How does an antibody grip a surface where charges, polar groups and greasy side chains sit side by side? This site offered lysines and glutamates, a histidine and an asparagine, and among them methionines and prolines, spread over a helical stretch and its neighbouring loops. A binder had to cover the nonpolar parts without leaving buried polar groups unpartnered.

The target was a chemokine interleukin-8-like domain-containing protein from eels (Anguilliformes), possibly just one domain of it, and the binder was an antibody Fv. Every structure and every gain or loss in binding described here was computed, and none was checked by measurement.

Target sequence: MHNIWKCTMLVILLACGITAQLSKLRRPNKGTISCCQSVSKMPITYGVTGYKQQKANGRCVDAIIFYTEKGEVCSHPEAHWVKKKMNEVPMIP

Starting antibody: VH: EVQLQQSGPELVKPGASVKMSCKASGYTFTRAFAHWVKQKPGQGLEWIGFIHLESGWTKYNEKFKGKATLTSDKSSSTAYMELSSLTSKDSAVYYCARNGRGSFSLNYWGQGTTLTVSS VL: DVLMTQTPLSLPVSLGDQASISCRSSQSLVDEEGDNILEWYLQKPGQSPKLLIYKASTRASGVPDRFSGSGSGTDFTLKISRVEAEDLGVYYCFQDLLSPYTFGGGTKLEIK

Co-folded model of the target and the binder:
């Protein structure tokens, strides 16, 4: 399912501005990220294989970064589902 | 069968520190959150904090910051709590508790460690 | 902090009666998945607490079906359909959604 990533079907108005806003909606990142600058409490409903912990530093915020089948996802450490998922998958150094 | 075995009772003087332990057996999973809970005699339960065994992440009830320090040794599946600058208000039973797989609730409880602080 | 208010503080019953214990939280206990993160524990005399109910209404493994939990948001109830002697002790509600995690003050179930 795609996501909603084509937030504007038509607006195709101007793809580049809208695409930049969509990248801020916490979609999975296919590559590695340098750090999470923001986090979401939205549950991950697809496969997760592990995580790493990020401590706040500069622009980077406290985060749990999940490794998923769709890339790395920046998750809020205090979300209840995040703590449960940290029980289920390993921490990757 | 999962068991949490806590260290034995402690009788200590005011101003001292104590470190108590909680070791799991029958439980080989090191991704658990280990919680600590205080119960003064004849009173209710108060959450102190947790330590996540795999990552070392700790979270404290603000009332216990500076009083309690949580550590762990995940290779031996043991959680520790150190209480410092003890006073008679710290006399209580202290429980450890851990979640089960796929949950965050307090599924397993130790037998409690009784701490008595007396002059 | 989330205040957890239990009523009654003491609940005298005869064996075989129904018992009902209330827990009210000062904030909603609904998590990101729509679950109510409210638990019930029983502490029998001289013992450690034991988990009875989690997610407001799900019985933990080995808990008899005479125990049932209900409620949502801020108002929760534990019911015991036919009290047995082994059910006596102190019942605590607990929330582990919002740090610091907090227990209710307890409800002592005792023989009248």
């Amino acid at each position: 399912m795609h996501n909603i990533w084509k937030c504007t079907m038509l607006v195709i108005l101007l793809a580049c501005g809208i695409t930049a806003q969509l990248s801020k909606l916490r979609r999975p990142n296919k590559g590695t990220i340098s750090c999470c600058q923001s986090v979401s409490k939205m549950p991950i409903t697809y496969g997760v294989t592990g995580y790493k912990q990020q401590k706040a530093n500069g622009r980077c915020v406290d985060a749990i970064i999940f490794y998923t089948e769709k890339g790395e996802v920046c998750s809020h450490p205090e979300a209840h589902w995040v703590k449960k998922k940290m029980n289920e998958v390993p921490m990757i150094p | 069968e999962v068991q949490l075995q806590q260290s034995g009772p402690e009788l200590v003087k005011p101003g001292a520190s104590v470190k108590m332990s909680c070791k799991a057996s029958g439980y080989t999973f090191t991704r658990a959150f280990a919680h600590w809970v205080k119960q003064k005699p004849g009173q209710g339960l108060e959450w102190i904090g947790f330590i996540h065994l795999e990552s070392g992440w700790t979270k404290y009830n603000e009332k216990f910051k500076g009083k309690a320090t949580l550590t762990s040794d995940k290779s031996s599946s043991t959680a520790y709590m150190e209480l410092s600058s003890l006073t008679s208000k710290d006399s209580a039973v202290y429980y450890c508790a851990r979640n089960g797989r796929g949950s965050f609730s307090l599924n397993y409880w130790g037998q409690g460690t009784t701490l008595t602080v007396s002059s | 902090d989330v205040l957890m208010t239990q009523t009654p503080l003491s609940l005298p019953v005869s064996l075989g009666d129904q018992a009902s214990i209330s827990c009210r939280s000062s904030q909603s206990l609904v998590d990101e998945e729509g679950d109510n993160i409210l638990e019930w524990y029983l502490q029998k005399p001289g013992q450690s607490p034991k988990l009875l109910i989690y997610k407001a209404s799900t019985r933990a493994s080995g808990v008899p079906d005479r125990f049932s939990g209900s409620g949502s948001g801020t108002d929760f109830t534990l019911k015991i359909s036919r009290v047995e002697a082994e059910d006596l002790g102190v019942y605590y509600c607990f929330q582990d959604l919002l740090s610091p995690y907090t227990f209710g003050g307890g409800t002592k179930l005792e023989i009248k």

Residues are numbered sequentially along each chain, not by an antibody numbering scheme. Antibody residues are labelled heavy or light, and all others belong to the target.

In the starting model, the heavy chain lay along the target from Pro77 to Met91, while the light chain met His80, Trp81 and their neighbours. Each round was built on the best design so far, called the reference, and compared with it.

## Round 1: heavy 31 and light 34

Heavy R31N + light G34D was predicted to improve binding. Heavy Arg31 had rested against Asn87, Val89 and Pro90, whereas the shorter asparagine hydrogen-bonded to the backbone of Met86 and Val89. Light residue 34 made no lasting target contact as either glycine or aspartate.

New hydrogen bonds also joined heavy His52 to Tyr51, heavy Ser55 to Gln53, and light Asp31 to His80, while heavy Glu54 lost its bond to the Met91 backbone. The richer polar network may explain the gain, though neither mutation could be credited alone. Both entered the reference.

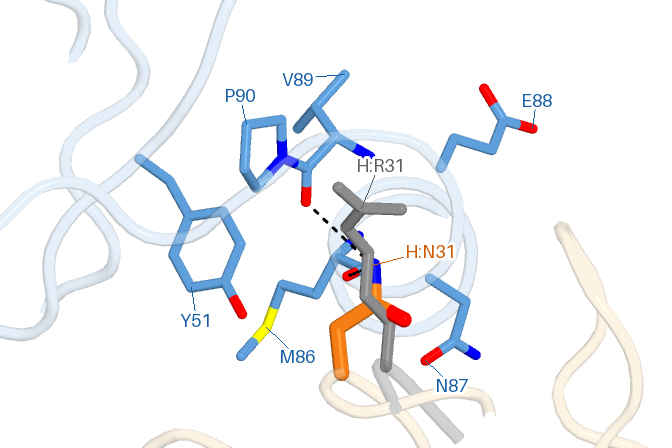
Heavy R31N near Met86, Asn87, Val89 and Pro90, with the old side chain gray, the new one orange and target residues blue. Here and below, any dashes link polar atoms that lie close in one sampled model; the discussion ignores those that don't recur across predictions.

## Round 2: heavy 50 and 59

Heavy F50D + K59L was predicted to be very harmful, and the reference stood. Heavy Phe50 had only grazed Lys83, but heavy Lys59 had lain against Glu78 and formed a salt bridge with it. The variant could not be placed reliably on the target, so its contacts were unknown. Leucine cannot pair with a carboxylate, and the new aspartate may have been awkward to bury; either could have contributed.

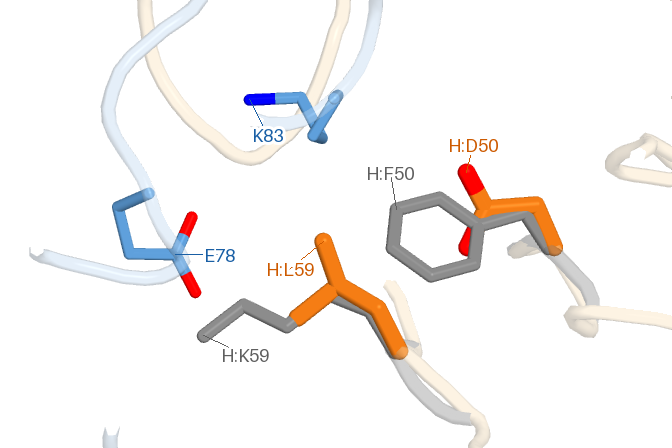
Heavy F50D + K59L overlaid on the reference pose, beside Glu78 and Lys83.

## Round 3: heavy 104

Heavy F104N came out behind in the prediction and was dropped. The phenylalanine had packed against His80 and Lys83. Asparagine hydrogen-bonded to His80 and the backbone of both His80 and Lys84, but gave up the Lys83 contact. Light Lys55 also ended up near the like charge of Lys84, heavy Phe33 left Asn87, and light Glu32 lost its bond to the Trp81 backbone.

Why would added hydrogen bonds not help? They largely replace bonds to water, and here they probably failed to repay the lost aromatic packing.

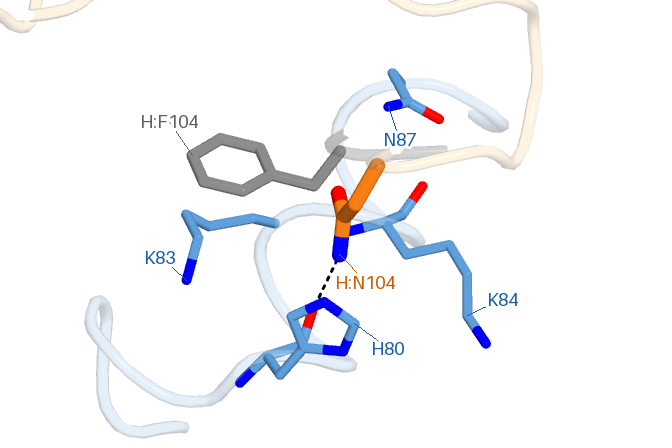
Heavy F104N among His80, Lys83, Lys84 and Asn87.

## Round 4: heavy 29

With heavy F29S, the antibody was predicted to bind more tightly, and the mutation was carried forward. Neither side chain touched the target consistently, so the contacts did not explain the gain. This position often helps shape the first heavy-chain loop, which made an indirect effect plausible but unproven.

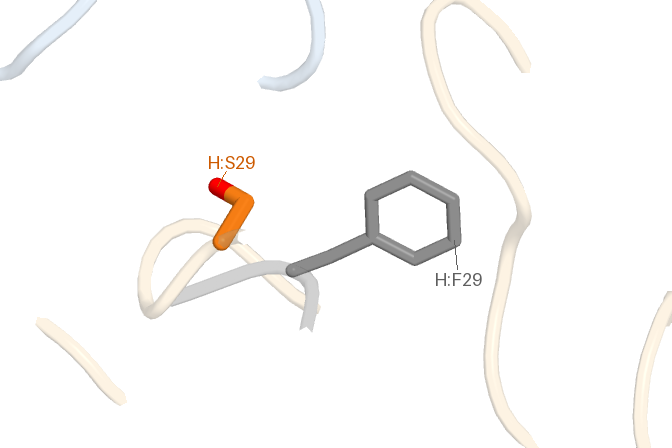
Heavy F29S, with no target residue close enough to be drawn.

## Round 5: heavy 57

Heavy W57R was predicted to impair binding and was not kept. The broad tryptophan ring had covered Pro77, Lys83 and Met86. Arginine traded all of that for a salt bridge with Glu78, which heavy Lys59 already engaged in the reference.

Light Tyr101 gained a hydrogen bond to Lys83, but heavy Phe33 and Gly102 lost contacts with Asn87, and light Glu32 lost its Trp81 backbone bond. Covering the nonpolar patch seemed to be worth more than another charge pair.

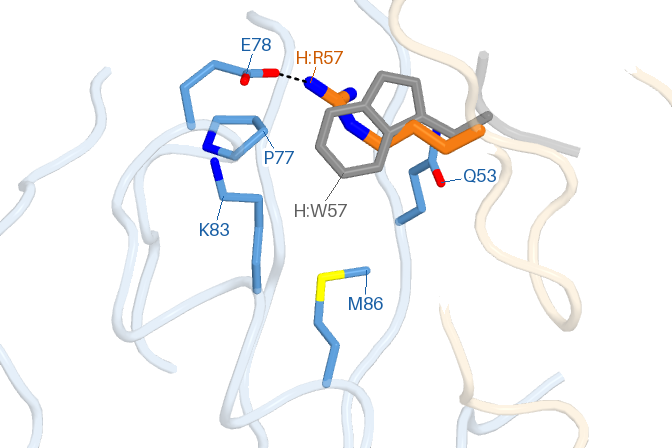
Heavy W57R near Pro77, Glu78, Lys83 and Met86.

## Round 6: heavy 102

The small mutation heavy G102S came out far behind in the prediction and was discarded. The glycine had made a backbone-to-backbone hydrogen bond with Asn87, and the serine variant yielded no trustworthy pose. Serine has the same backbone groups, so the likelier problem was shape: glycine allows turns and close approaches that even a small side chain can prevent.

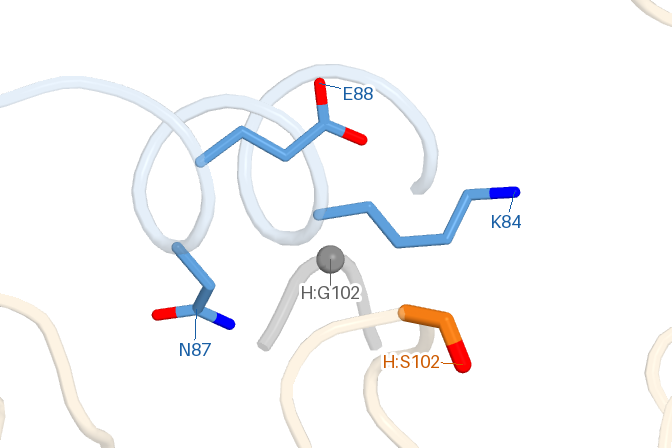
Heavy G102S overlaid on the reference pose, beside Lys84, Asn87 and Glu88.

## Round 7: heavy 59 and 99

Heavy K59I + N99S was predicted to bind much more weakly, leaving the reference unchanged. Isoleucine removed the charge that had paired with Glu78, and serine shortened a side chain that had hydrogen-bonded to Asn87. With no dependable model of the complex, the two effects could not be separated, although replacing heavy Lys59 had again accompanied a large predicted loss.

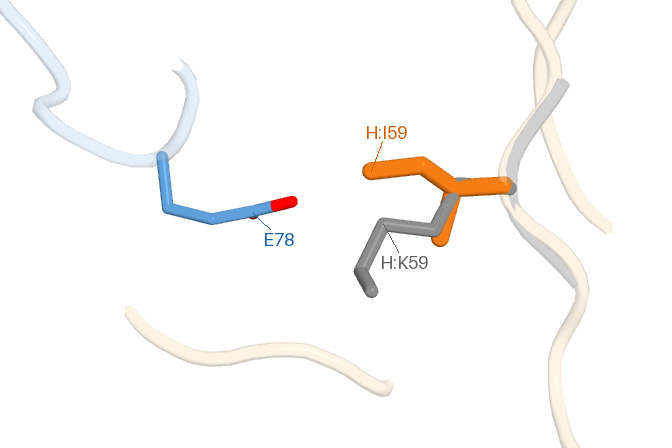
Heavy K59I overlaid on the reference pose, next to Glu78.

## Round 8: heavy 31 and 103

Heavy N31D + S103V was predicted to impair binding severely and was set aside. Heavy Asn31 had bonded to the backbone of Met86 and Val89, and heavy Ser103 had bonded through its own backbone to Asn87. The variant's placement was uncertain. Aspartate lacks the amide that lets asparagine donate to backbone carbonyls, and branched valine might have strained the third heavy-chain loop, but both explanations remained inferences.

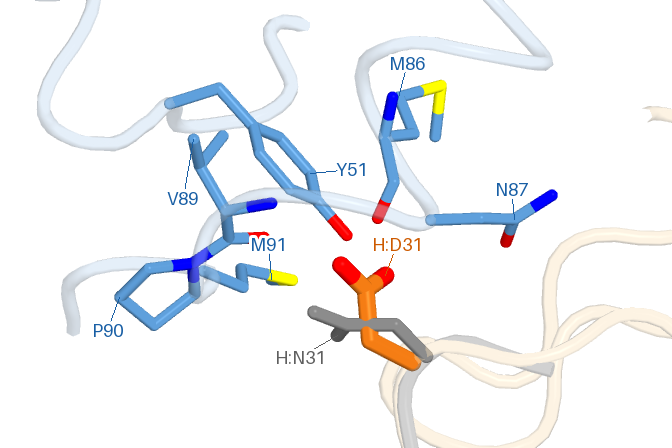
Heavy N31D overlaid on the reference pose, near Met86, Asn87, Val89 and Pro90.

## Round 9: light 97 and 101

Light L97G + Y101N fell far behind in the prediction, so neither mutation was retained. Light Leu97 had packed against His80, while light Tyr101 had just brushed Lys83. No convincing pose emerged for the variant. Those modest contacts hardly accounted for so large a loss; shrinking both residues may have removed support for the loop or for its packing against the heavy chain.

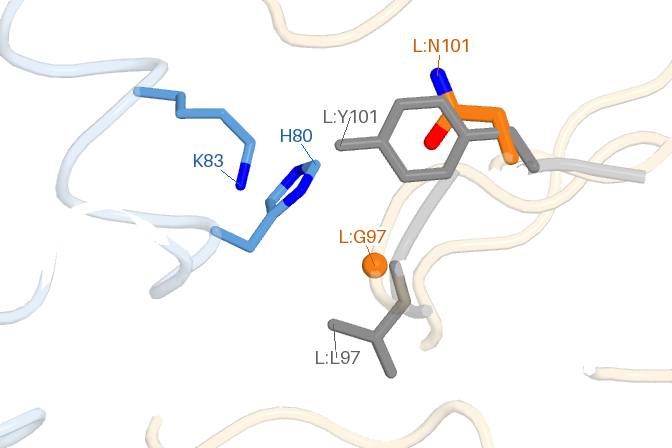
Light L97G + Y101N overlaid on the reference pose, beside His80 and Lys83.

## Round 10: heavy 31 and 100

Heavy N31R + G100A was predicted to be helpful and became the reference. The restored arginine gave up asparagine's backbone bonds and again lay across Asn87, Val89 and Pro90. Heavy residue 100 only skimmed Asn87, before and after.

Heavy Phe50 now packed against Lys83, and heavy Glu54 met Pro90 and regained its Met91 backbone bond. In exchange, heavy Phe33 left Asn87, heavy Ser55 lost its Gln53 bond, and heavy Gly102 no longer paired backbone to backbone with Asn87, though it still bonded to that residue. Alanine may have steadied the loop, but it was not tested alone. Arginine's return also cautioned against crediting round 1 to asparagine.

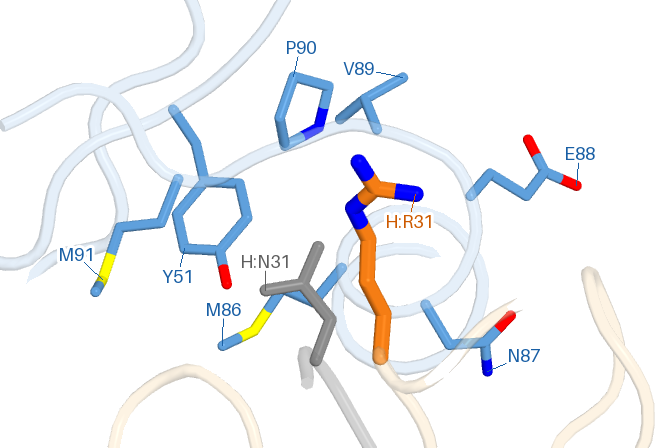
Heavy N31R near Met86, Asn87, Val89 and Pro90.

## Round 11: heavy 29 and 54

Heavy S29F + E54L was predicted to be strongly harmful and was not adopted. Heavy Glu54 had hydrogen-bonded to Tyr51 and the Met91 backbone while packing against Pro90 and Met91. Leucine kept only the Met91 packing.

Heavy Phe29 now reached Asn87, as did heavy Phe33, while heavy Arg31 and Gly102 lost contacts there. Heavy His52 and Ser55 bonded to Tyr51 and Gln53, evidently without compensating. Losing the glutamate was a plausible cause, but this pair also undid the predicted gain of round 4.

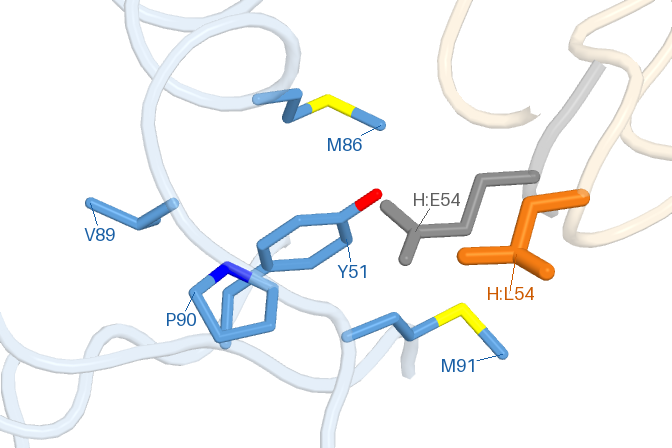
Heavy E54L near Tyr51, Pro90 and Met91.

## Round 12: heavy 54 and 103

Heavy E54W + S103E was predicted to bind more weakly, and the reference stayed. Like leucine, tryptophan touched only Met91, without the glutamate's hydrogen bonds or its Pro90 contact. Heavy Glu103 preserved the backbone bond that serine had made to Asn87. The visible losses therefore pointed to heavy 54, although a cost from the new charge at heavy 103 could not be excluded.

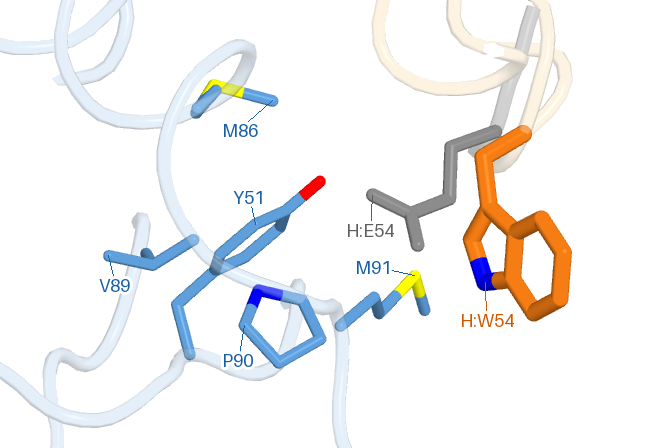
Heavy E54W near Tyr51, Pro90 and Met91.

## Round 13: heavy 59

Heavy K59F, on its own, was predicted to impair binding greatly and was rejected. Phenylalanine could not reproduce the salt bridge to Glu78, and the complex could no longer be modelled with confidence. Leucine, isoleucine and phenylalanine had now all accompanied the same result. Their shapes differ but none carries a charge, which suggested that the charge pair helped anchor the antibody.

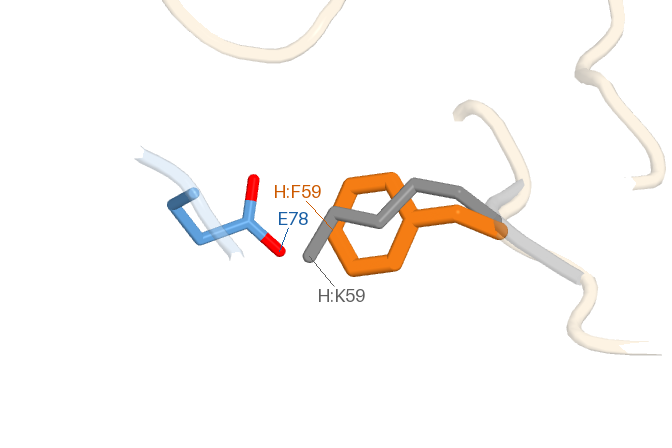
Heavy K59F overlaid on the reference pose, next to Glu78.

## Round 14: heavy 29 and light 97

Heavy S29V + light L97Y was predicted to be harmless but no real improvement, so the reference was kept. Valine grazed Asn87, where serine had made no regular contact. Tyrosine packed against His80, which leucine by now touched only lightly, while heavy Glu54 slipped off Pro90. Either both substitutions were tolerated or their effects cancelled.

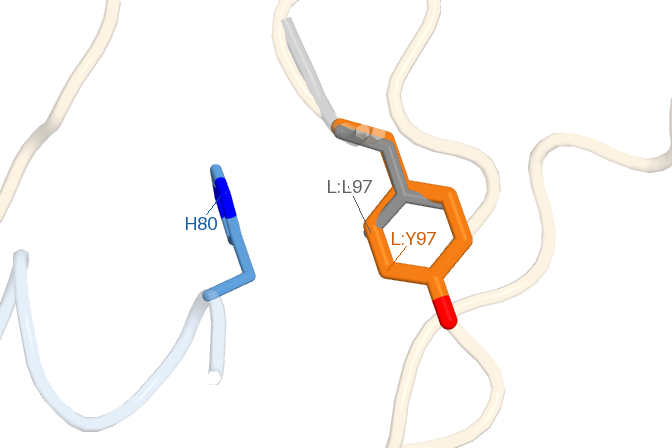
Light L97Y beside His80.

## Round 15: light 32

Light E32F came out well behind in the prediction, by a large margin, and was abandoned. The glutamate had contacted Lys41, Pro43, Ala79 and Trp81 and hydrogen-bonded to the His80 backbone. Phenylalanine reached only Lys41 and Pro43, and a new backbone bond from heavy Ala100 to Asn87 did not make up the difference. A carboxylate probably suited this spot because it could accept a bond from exposed backbone, which a phenyl ring cannot do.

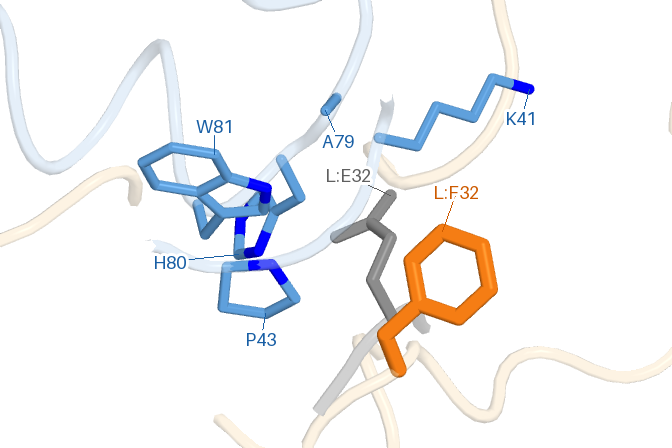
Light E32F among Lys41, Pro43, Ala79, His80 and Trp81.

## Round 16: heavy 55 and 57

Heavy S55F + W57N was predicted to bind far more weakly and was not taken up. Heavy Ser55 had sat against Met91, and heavy Trp57 across Pro77, Lys83 and Met86. The variant had no reliable pose. Losing the tryptophan's broad surface fitted the lesson of round 5, though phenylalanine may also have crowded Met91.

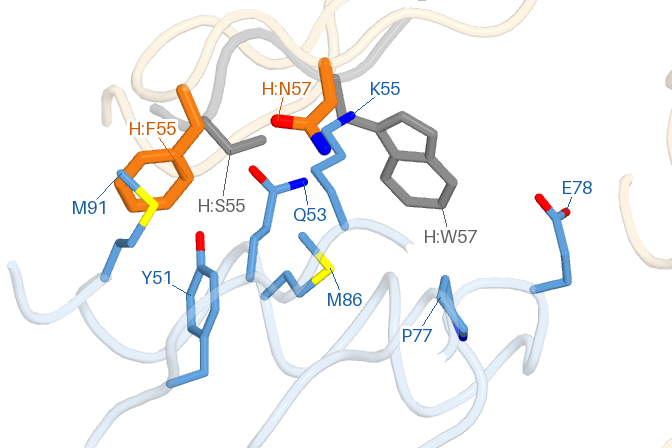
Heavy S55F + W57N overlaid on the reference pose, near Pro77, Glu78, Met86 and Met91.

## What the predictions favored

The best design was the reference from round 10. It carried heavy F29S + G100A and light G34D, with heavy Arg31 back as it began. It was predicted to bind much more tightly than the start, and its interface was modelled with confidence.

Final antibody: VH: EVQLQQSGPELVKPGASVKMSCKASGYTSTRAFAHWVKQKPGQGLEWIGFIHLESGWTKYNEKFKGKATLTSDKSSSTAYMELSSLTSKDSAVYYCARNARGSFSLNYWGQGTTLTVSS VL: DVLMTQTPLSLPVSLGDQASISCRSSQSLVDEEDDNILEWYLQKPGQSPKLLIYKASTRASGVPDRFSGSGSGTDFTLKISRVEAEDLGVYYCFQDLLSPYTFGGGTKLEIK

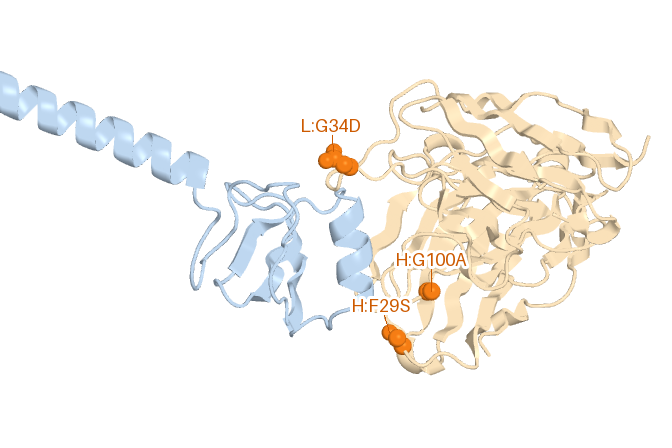
The final complex, with the target pale blue, the antibody pale orange and side chains that differ from the start shown as orange spheres.

None of the retained mutations made a substantial target contact, so their predicted benefit was probably indirect. The interface rested on residues present from the start.

The predictions favored aromatic cover in the middle of the site: heavy Trp57 over Pro77, Lys83 and Met86, and heavy Phe104 against His80 and Lys83, with heavy Phe33, Phe50 and His52 alongside. Around this they favored well-placed charged side chains, with heavy Lys59 pairing with Glu78 and light Glu32 reaching the His80 backbone. Heavy Glu54 at Tyr51 and Met91 also appeared important, though it was never changed alone, and the salt bridge from light Glu33 to Lys84 went untested.

Asn87 was held by the backbone of heavy Gly102 and Ser103, with glycine favored at heavy 102, while heavy Arg31 and Arg101 covered Asn87 through Pro90. The changes to avoid, in these predictions, were making the central aromatics polar, making the charged anchors hydrophobic, adding a side chain at heavy 102, and shrinking light 97 and 101 together.